# Mutating a nanobody against SecB

This site on the preprotein translocase subunit SecB from Bacillaceae poses a mixed chemical problem. Strand backbone needs hydrogen-bond partners, neighboring helices present aromatic and aliphatic side chains, and charged residues border both. A nanobody must accommodate all three, mainly with its binding loops, CDR1 to CDR3.

Target sequence: MSDIKSVLKFNDFLVEETIFKRNYVEAGDFDLEFDFNASAMLSETEDKAKLELTCILFDEDFNDGKAPFYMKTTIVGHFECENVSIQEFEFNAMAILLPYIRAFITSFTSQSGIPPVILPPINVFNYFKRENNNQN

Starting nanobody: EVQLQASGGGLVQAGGSLRLSCAASRSNSLISIDGWYRQAPGKQRELVASIASFGFTDYPDSVKGRFAISRDNAENTVYLQMNSLKPEDTAVYYCNTLTLGGREFWGQGTQVTVSS

The predicted pose of the binder on its target:
Amino acid sequence: MSDIKSVLKFNDFLVEETIFKRNYVEAGDFDLEFDFNASAMLSETEDKAKLELTCILFDEDFNDGKAPFYMKTTIVGHFECENVSIQEFEFNAMAILLPYIRAFITSFTSQSGIPPVILPPINVFNYFKRENNNQN
Amino acid sequence: EVQLQASGGGLVQAGGSLRLSCAASRSNSLISIDGWYRQAPGKQRELVASIASFGFTDYPDSVKGRFAISRDNAENTVYLQMNSLKPEDTAVYYCNTLTLGGREFWGQGTQVTVSS
């Protein structure tokens, strides 16, 4: 038996809400617009936590009539944790949940009469460190 | 579309202070990193401060301890407090937001001039 210092254990997730709206726009190439929001909560005993992770597709371009659809999906991940800061929890939980919300979006869009959406993989560690973000 | 407006630049004596503001055109709850960059004549633009969602900040050694970045979500504004200014800090300063989805927004520059 190895002695593992586990800061965070992922238990499950559920889809809390999905909103999907279509535009009548001509078929064509479009640049995928997507972004995220996250909200974390710890239990009173601080041994359990959840993260609400929301992905929004075409938030701006849909209202301008430039995108074929709008989609907003919120998932909630449930975790067990041990002495983690809220910042540390948010960071790690988001990294765990991103593949799941990505897969849900692809599955949903593939069944919806539009070309399936495949979000790029996102490395949250590299993103928040900005280690390669010096301007040219 | 989010538009960023940088302000607060000006002429200041060495040793003085300035506070730059970067106001966003609308509220933004998206996961992002906000940053301040500067570009002096003949030099490459360089990062001078960043603040991420979740509160992580970072500074290059050249300004660490003198500059402080902060965010006011109620005002949709990111601030750069610049203290102990040196003539070497003279540059055009730009604010920037990079979202987790890879969208990037730049403000127009504001000139900071530090005289001896």
């Amino acid at each position: 038996m190895s002695d593992i210092k586990s800061v965070l254990k992922f238990n499950d997730f559920l889809v809390e809400e999905t909103i999907f709206k279509r535009n009548y726009v001509e078929a064509g190439d479009f640049d995928l617009e997507f972004d995220f929001n996250a909200s974390a909560m710890l239990s009173e005993t601080e041994d359990k936590a959840k993260l609400e992770l929301t992905c929004i597709l075409f938030d701006e371009d849909f209202n301008d009539g430039k995108a074929p659809f709008y989609m907003k999906t919120t998932i909630v991940g449930h975790f067990e944790c041990e002495n983690v800061s809220i910042q540390e929890f948010e960071f790690n939980a988001m990294a765990i949940l991103l593949p799941y919300i990505r897969a849900f979006i692809t599955s949903f869009t593939s069944q919806s009469g539009i070309p399936p959406v495949i979000l790029p993989p996102i490395n949250v560690f590299n993103y928040f460190k900005r280690e390669n973000n010096n301007q040219n | 579309e989010v538009q960023l407006q940088a302000s607060g630049g000006g002429l200041v004596q060495a040793g003085g202070s300035l506070r730059l503001s970067c106001a966003a055109s609308r509220s933004n709850s998206l996961i992002s990193i906000d940053g301040w960059y500067r570009q002096a004549p003949g030099k490459q633009r360089e990062l001078v401060a960043s603040i991420a969602s979740f509160g992580f900040t970072d500074y290059p050694d050249s300004v660490k301890g003198r500059f402080a970045i902060s965010r006011d979500n109620a005002e949709n504004t990111v601030y750069l407090q610049m203290n102990s200014l040196k003539p070497e800090d003279t540059a055009v300063y730009y604010c920037n937001t990079l979202t987790l989805g890879g969208r990037e927004f730049w403000g127009q520059g504001t000139q900071v001039t530090v005289s001896s």

All structures here are computational predictions, and each outcome is calculated from the modelled interface rather than measured. Every variant is built on, and compared with, the running best, initially the starting nanobody. Target residues are labelled SecB; all others belong to the binder.

## 1. Ser29Leu + Ser50Lys + Phe54Tyr + Asp58Gly

Phe54 in CDR2 rests against SecB Glu90, Met94 and Phe128. Ser29 in CDR1 grazes SecB Phe36 and Asn37, while Ser50 and Asp58 have no consistent partner. Predicted affinity falls, and the variant is dropped. Its placement on the target is uncertain, so contacts cannot explain the loss.

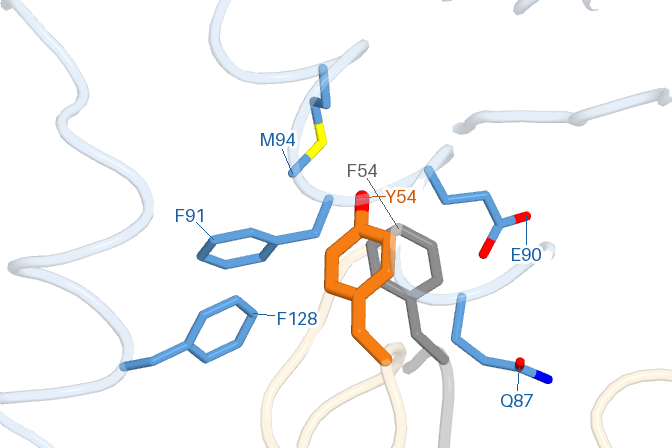
Phe54Tyr near SecB Glu90, Met94 and Phe128, with the old side chain gray, the new one orange and target residues blue. Throughout, dashed lines are the polar contacts of just the one model drawn; the text goes by what most predictions agree on, which may be fewer bonds.

## 2. Phe56Asn + Thr99Ala + Leu100Tyr

In CDR3, Thr99 hydrogen-bonds to SecB Asp35, and Leu100 sits among SecB Phe36, Met94, Ile122 and Tyr127. Phe56 in CDR2 brushes SecB Gln87. The combination is predicted to impair binding severely. No reliable complex emerges, but alanine lacks threonine's hydroxyl, and tyrosine may be too bulky for leucine's hydrophobic niche.

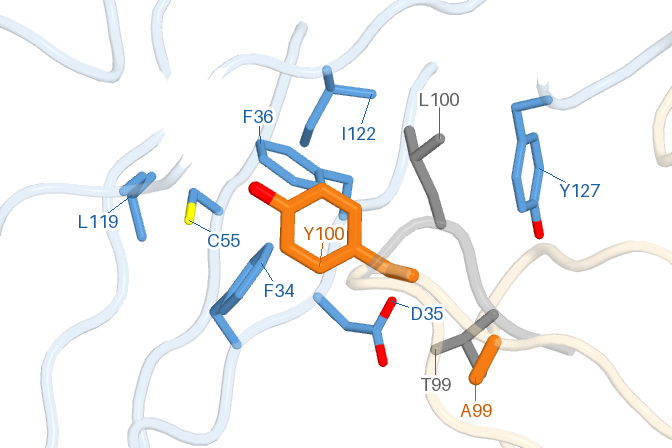
Leu100Tyr + Thr99Ala, overlaid on the earlier pose, with SecB Asp35, Phe36, Ile122 and Tyr127.

## 3. Ser29Thr + Ser32Tyr + Gly101Ile

Both CDR1 serines make marginal contact, Ser29 with SecB Phe36 and Asn37 and Ser32 with SecB Tyr127. The backbone of Gly101 in CDR3 hydrogen-bonds to SecB Asp35. Predicted affinity decreases sharply. The binding geometry is unresolved; large side chains at 32 and 101 may crowd places where the loops approach the target closely.

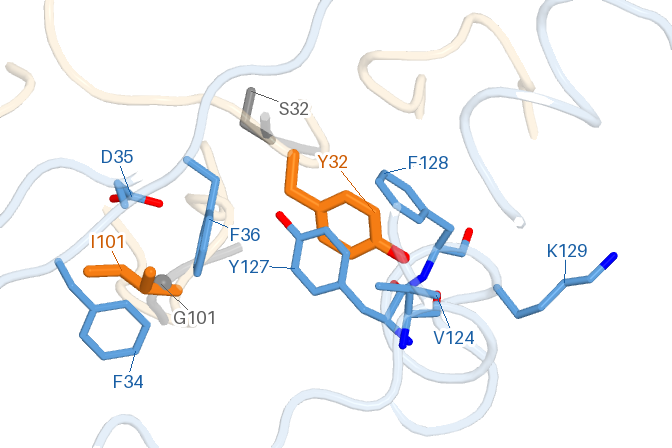
Gly101Ile + Ser32Tyr, overlaid on the earlier pose, with SecB Asp35 and Tyr127.

## 4. Ser50Lys + Ser53Ala + Phe54Val + Leu100Gly

Phe54 and Leu100 both cover the hydrophobic surface around SecB Met94. In CDR2, Ser53 skims SecB Phe128 and Ser50 lacks a stable contact. This variant is expected to be a much weaker binder. It cannot be placed reliably, though shrinking both nonpolar side chains plausibly sacrifices buried surface.

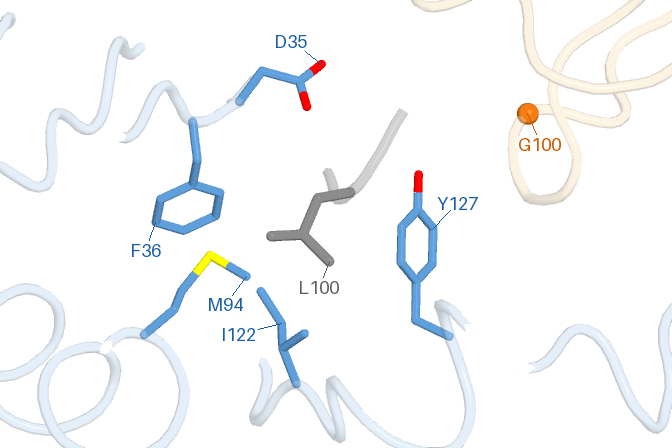
Leu100Gly, overlaid on the earlier pose, with SecB Phe36, Met94, Ile122 and Tyr127.

## 5. Ile31Thr

Ile31 in CDR1 pairs backbone to backbone with SecB Phe36 and lies against SecB Phe36, Asn37 and Met94. The mutation is expected to hurt greatly, and the starting nanobody remains the running best. There is no dependable pose. Threonine keeps the branched shape but is smaller and polar, so it may give up packing without compensation in this background.

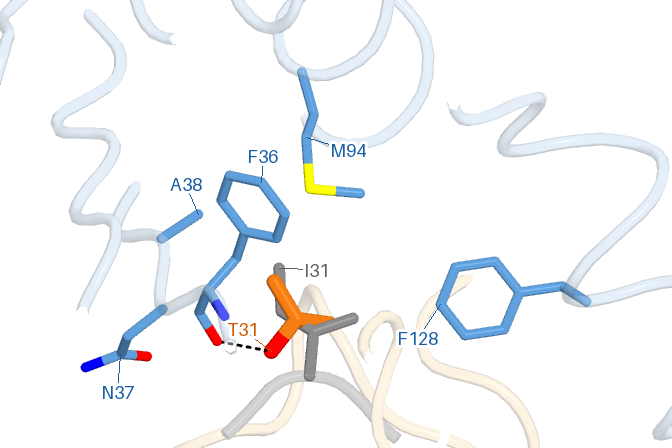
Ile31Thr beside SecB Phe36, Asn37, Ala38 and Met94.

## 6. Leu98Met + Leu100Arg + Gly101Arg

In CDR3, Leu98 contacts SecB Tyr127, Leu100 occupies the adjoining hydrophobic patch, and Gly101 bonds to SecB Asp35. Predicted affinity falls steeply, with no well-defined complex. Although the site carries acidic residues, arginine at 100 would probably put a charge among nonpolar side chains, where shedding water is costly.

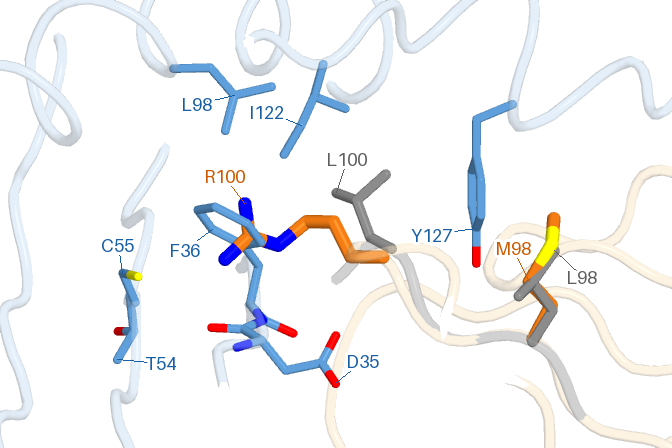
Leu100Arg + Leu98Met, overlaid on the earlier pose, with SecB Asp35, Phe36, Ile122 and Tyr127.

## 7. Ser29Gln + Phe54Leu + Gly55Asp + Gly101Asp

Ser29 lightly touches SecB Phe36 and Asn37, Phe54 meets the target helices, Gly55 grazes SecB Gln87, and Gly101 bonds to SecB Asp35. These mutations are predicted to impair binding strongly. The model settles on no trustworthy arrangement. One possible cause is repulsion between the added carboxylates and SecB Asp35 and Glu90.

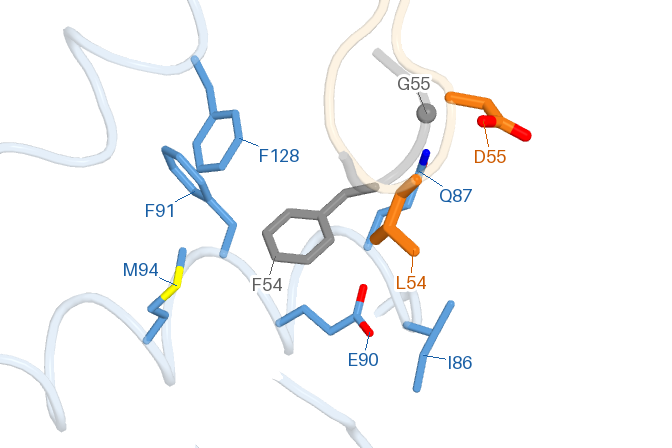
Phe54Leu + Gly55Asp, overlaid on the earlier pose, with SecB Gln87, Glu90, Met94 and Phe128.

## 8. Ile31Thr + Ser53Asp + Phe54Tyr

Ile31 lies along SecB Phe36 and Asn37, Ser53 skims SecB Phe128, and Phe54 contacts SecB Glu90, Met94 and Phe128. Predicted affinity rises, and this variant becomes the running best.

Thr31 keeps the backbone pairing, adds a hydrogen bond to the SecB Ala38 backbone and meets SecB Tyr127. Tyr54 lies against SecB Ile86 and hydrogen-bonds to SecB Glu90 and the SecB Ala40 backbone. The Ser29 backbone also bonds to SecB Asn37. These gains may outweigh some lost Ala52 and Leu100 contacts and the like charges of Asp53 and SecB Glu90. Ile31Thr alone is unfavorable, as is Tyr54 with its partners in variant 1, so the benefit appears to depend on the combination.

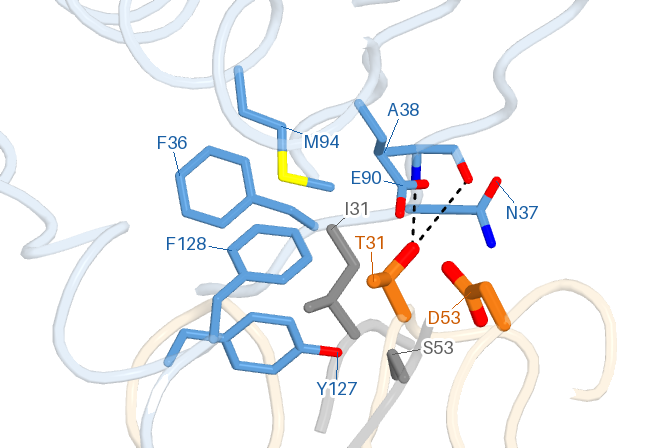
Ile31Thr + Ser53Asp with SecB Phe36, Ala38, Glu90 and Tyr127.

## 9. Leu98Gly

Leu98 in CDR3 now leans on SecB Tyr127 and Arg130. Removing its side chain is expected to hurt badly, and the mutation is discarded. No convincing pose is found; glycine probably forfeits that packing and may loosen the loop.

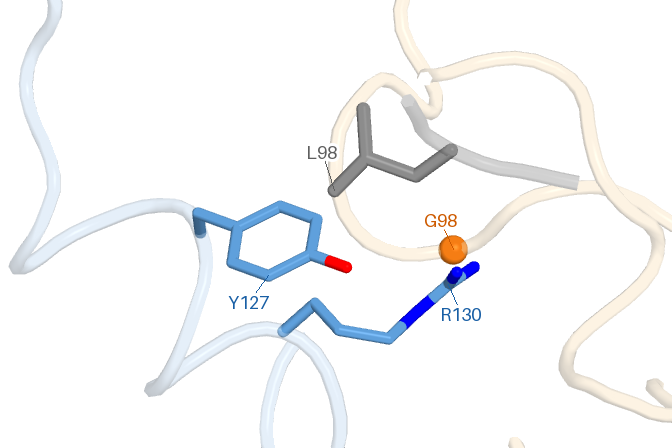
Leu98Gly, overlaid on the earlier pose, with SecB Tyr127 and Arg130.

## 10. Ser29Tyr + Leu30Tyr + Phe56Ser

The Ser29 backbone bonds to SecB Asn37, its CDR1 neighbor Leu30 touches SecB Asp35, and Phe56 rests on SecB Gln87. A much weaker binder is expected. With the complex poorly defined, contacts cannot distinguish the effect of added bulk in CDR1 from that of the lost ring in CDR2.

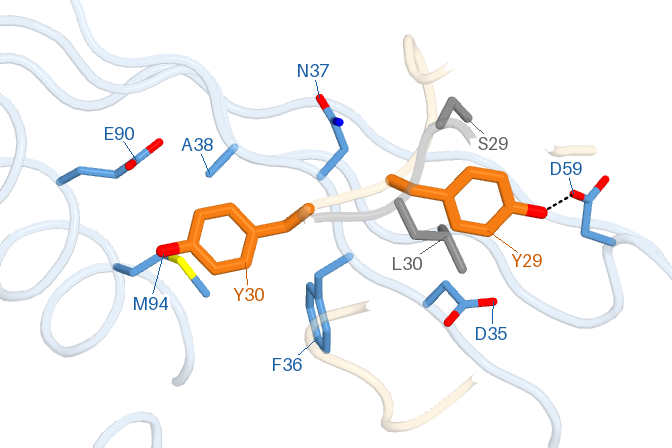
Leu30Tyr + Ser29Tyr with SecB Asp35, Phe36, Asn37 and Asp59.

## 11. Ser29Tyr

Here Ser29, with its backbone bond to SecB Asn37, changes alone. Predicted affinity decreases greatly, leaving variant 8 as the running best. The binder shifts, and Tyr29 trades that bond for one to SecB Asp59, while contacting SecB Asp35 and Ile56. Leu100 regains SecB Ile122, but Tyr54 loses its bond to SecB Glu90 and Leu98 leaves SecB Arg130. The local gains seem to come at the expense of the wider fit.

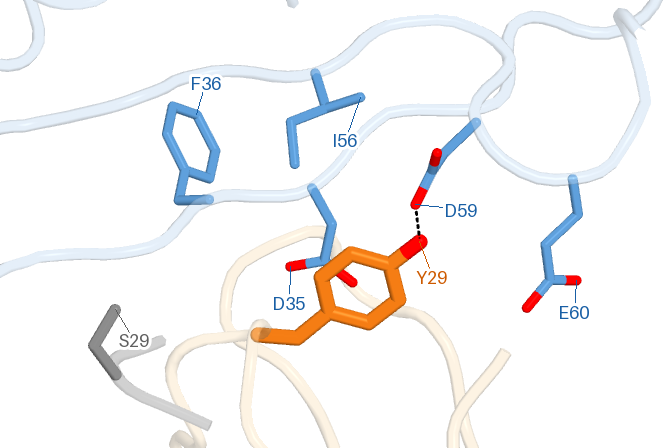
Ser29Tyr, with the old binder overlaid on the new pose, near SecB Asp35, Ile56 and Asp59.

## 12. Asn28Met + Ser29Tyr + Leu30Tyr + Phe56Ser

Asn28 in CDR1 has no persistent target contact, whereas Ser29, Leu30 and Phe56 engage SecB Asn37, Asp35 and Gln87, respectively. The set is predicted to improve binding, and all four mutations carry forward.

Tyr29 retains the backbone bond and lies against SecB Asn37 and Ile56. Tyr30 spreads over SecB Asp35, Phe36 and Ile56 and hydrogen-bonds to SecB Asp59, using both ring and hydroxyl. Ser56 only grazes SecB Gln87, and losses include the bond from Tyr54 to SecB Glu90. Asn28Met is the sole difference from variant 10, so it is decisive in this background, yet Met28 has no stable target contact either. It may act through loop shape, but the contacts do not explain its effect.

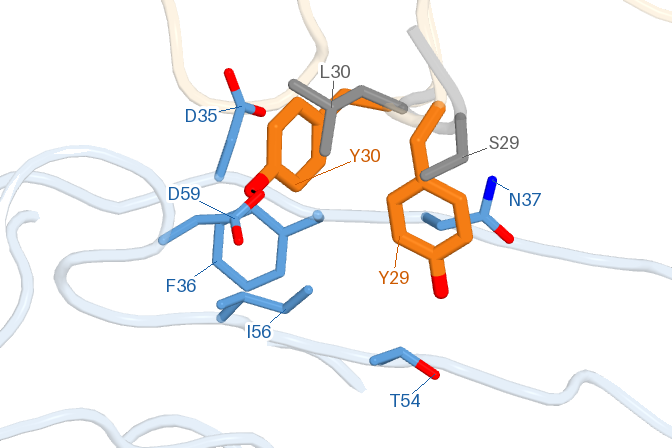
Leu30Tyr + Ser29Tyr with SecB Asp35, Asn37, Ile56 and Asp59.

## 13. Tyr29Asp + Thr31Ile + Glu104Asp

Tyr29 covers SecB Asn37 and Ile56, Thr31 bonds to the backbone of SecB Phe36 and Ala38, and Glu104 in CDR3 forms a salt bridge with SecB Arg130. Predicted affinity falls far below that of the running best.

In a shifted pose, Asp29 hydrogen-bonds to SecB Asn37 but lacks the ring's packing. Ile31 recovers its original contacts without the SecB Ala38 bond, and the shorter Asp104 loses the salt bridge. Any of these could contribute.

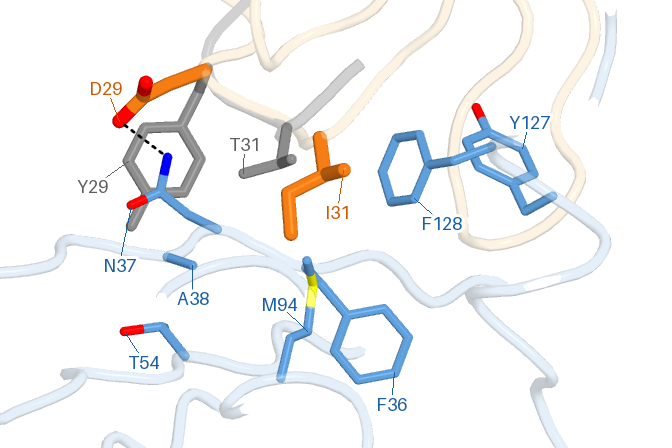
Thr31Ile + Tyr29Asp with SecB Phe36, Asn37, Ala38 and Met94.

## 14. Tyr29Ser + Asp53Ser + Tyr54Phe + Glu104Asp

Tyr29 contacts SecB Asn37 and Ile56, Asp53 abuts SecB Glu90, Tyr54 bonds to SecB Ala40 and Gln87, and Glu104 pairs with SecB Arg130. This variant is expected to be a far weaker binder and is set aside.

Ser29 makes only glancing contact. Phe54 lies against SecB Gln87, Glu90, Phe91 and Phe128 without tyrosine's hydrogen bonds. Because Asp104 keeps the salt bridge and Ser53 removes a like-charge pairing, the missing tyrosines are the likelier cause, though neither is tested alone.

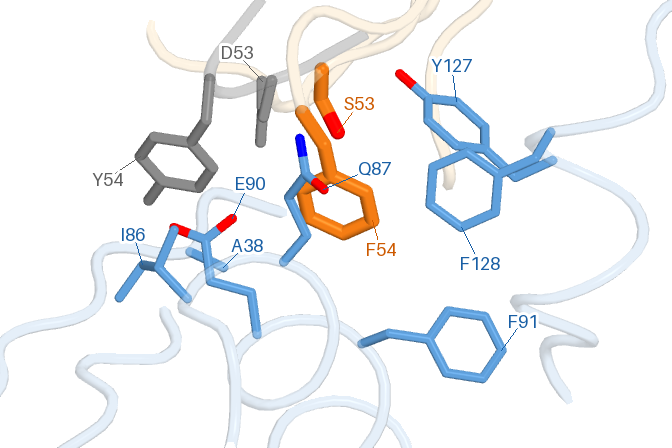
Tyr54Phe + Asp53Ser with SecB Gln87, Glu90, Phe91 and Phe128.

## 15. Leu98Arg

In the running best, Leu98 rests against SecB Arg130. Predicted affinity increases, and the mutation is kept.

Arg98 hydrogen-bonds to the backbone of SecB Tyr127 and Lys129. Its long side chain and hydrogen-bond donors probably suit the carbonyls exposed where this helix ends, which neither leucine nor glycine can serve with a side chain. Asp58 also gains a salt bridge with SecB Arg130, and Ile33 meets SecB Phe128, although framework Tyr37 loses its bond to SecB Arg130.

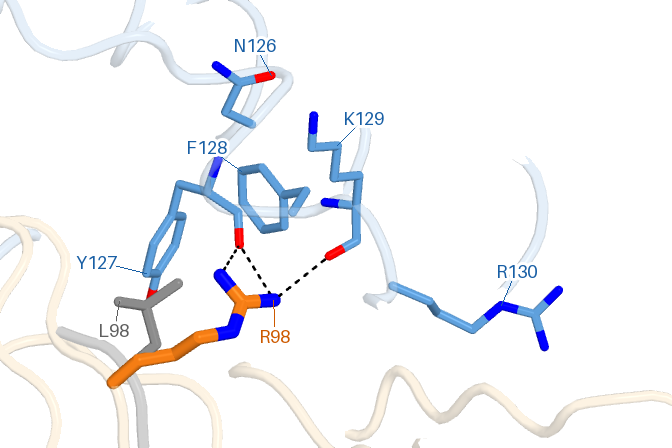
Leu98Arg with SecB Tyr127, Lys129 and Arg130.

## 16. Ile33Trp + Arg98Leu + Leu100Val + Gly101Asn

Ile33 in CDR1 sits against SecB Tyr127 and Phe128. Arg98 bonds to the helix end, Leu100 fills the hydrophobic patch, and Gly101 bonds to SecB Asp35. The mutations are predicted to impair binding heavily and are not retained. No reliable structure results. Leucine cannot make arginine's side-chain bonds, tryptophan may crowd the aromatics, and valine may be too short.

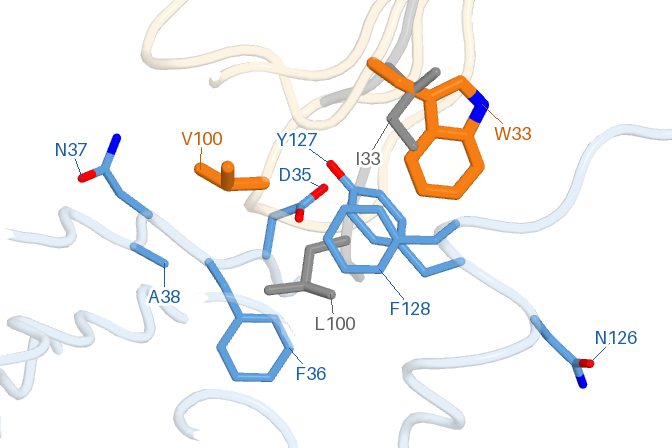
Leu100Val + Ile33Trp, overlaid on the earlier pose, with SecB Phe36, Tyr127 and Phe128.

## The best design and what the site favors

Variant 15 is the best overall, with predicted affinity far above that of the start. It carries Asn28Met + Ser29Tyr + Leu30Tyr + Ile31Thr + Ser53Asp + Phe54Tyr + Phe56Ser + Leu98Arg.

Final nanobody: EVQLQASGGGLVQAGGSLRLSCAASRSMYYTSIDGWYRQAPGKQRELVASIADYGSTDYPDSVKGRFAISRDNAENTVYLQMNSLKPEDTAVYYCNTRTLGGREFWGQGTQVTVSS

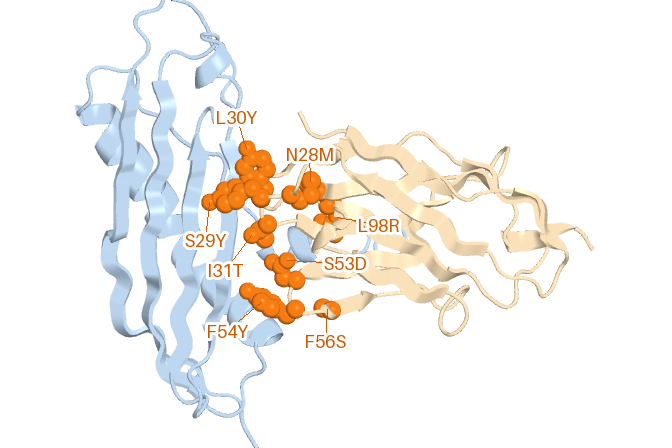
The final complex, with SecB pale blue, the nanobody pale orange and side chains that differ from the start as orange spheres.

The predictions favor a binder that hydrogen-bonds to the target's backbone while covering its hydrophobic patch. Along the strands, they favor tyrosines at 29 and 30, accompanied by Met28, and a small hydroxyl-bearing threonine at 31, accompanied by Asp53 and Tyr54. Position 54 suits an aromatic ring with a hydroxyl that reaches SecB Ala40, and position 98 suits a long donor such as arginine at the helix end.

The predictions also support keeping aliphatic Ile33 and Leu100 against the target's aromatics, Thr99 and Gly101 beside SecB Asp35, and the charge pairs from Arg26, Asp58 and Arg103 to SecB Glu60, Arg130 and Asp35, respectively. None of these positions is tested alone.

They disfavor removing the side chain at 98, and every tested combination that replaces Leu100 or enlarges Gly101. They also caution against separating mutations from their partners: Ile31Thr and Ser29Tyr each sharply lower predicted affinity alone, yet both belong to the best design.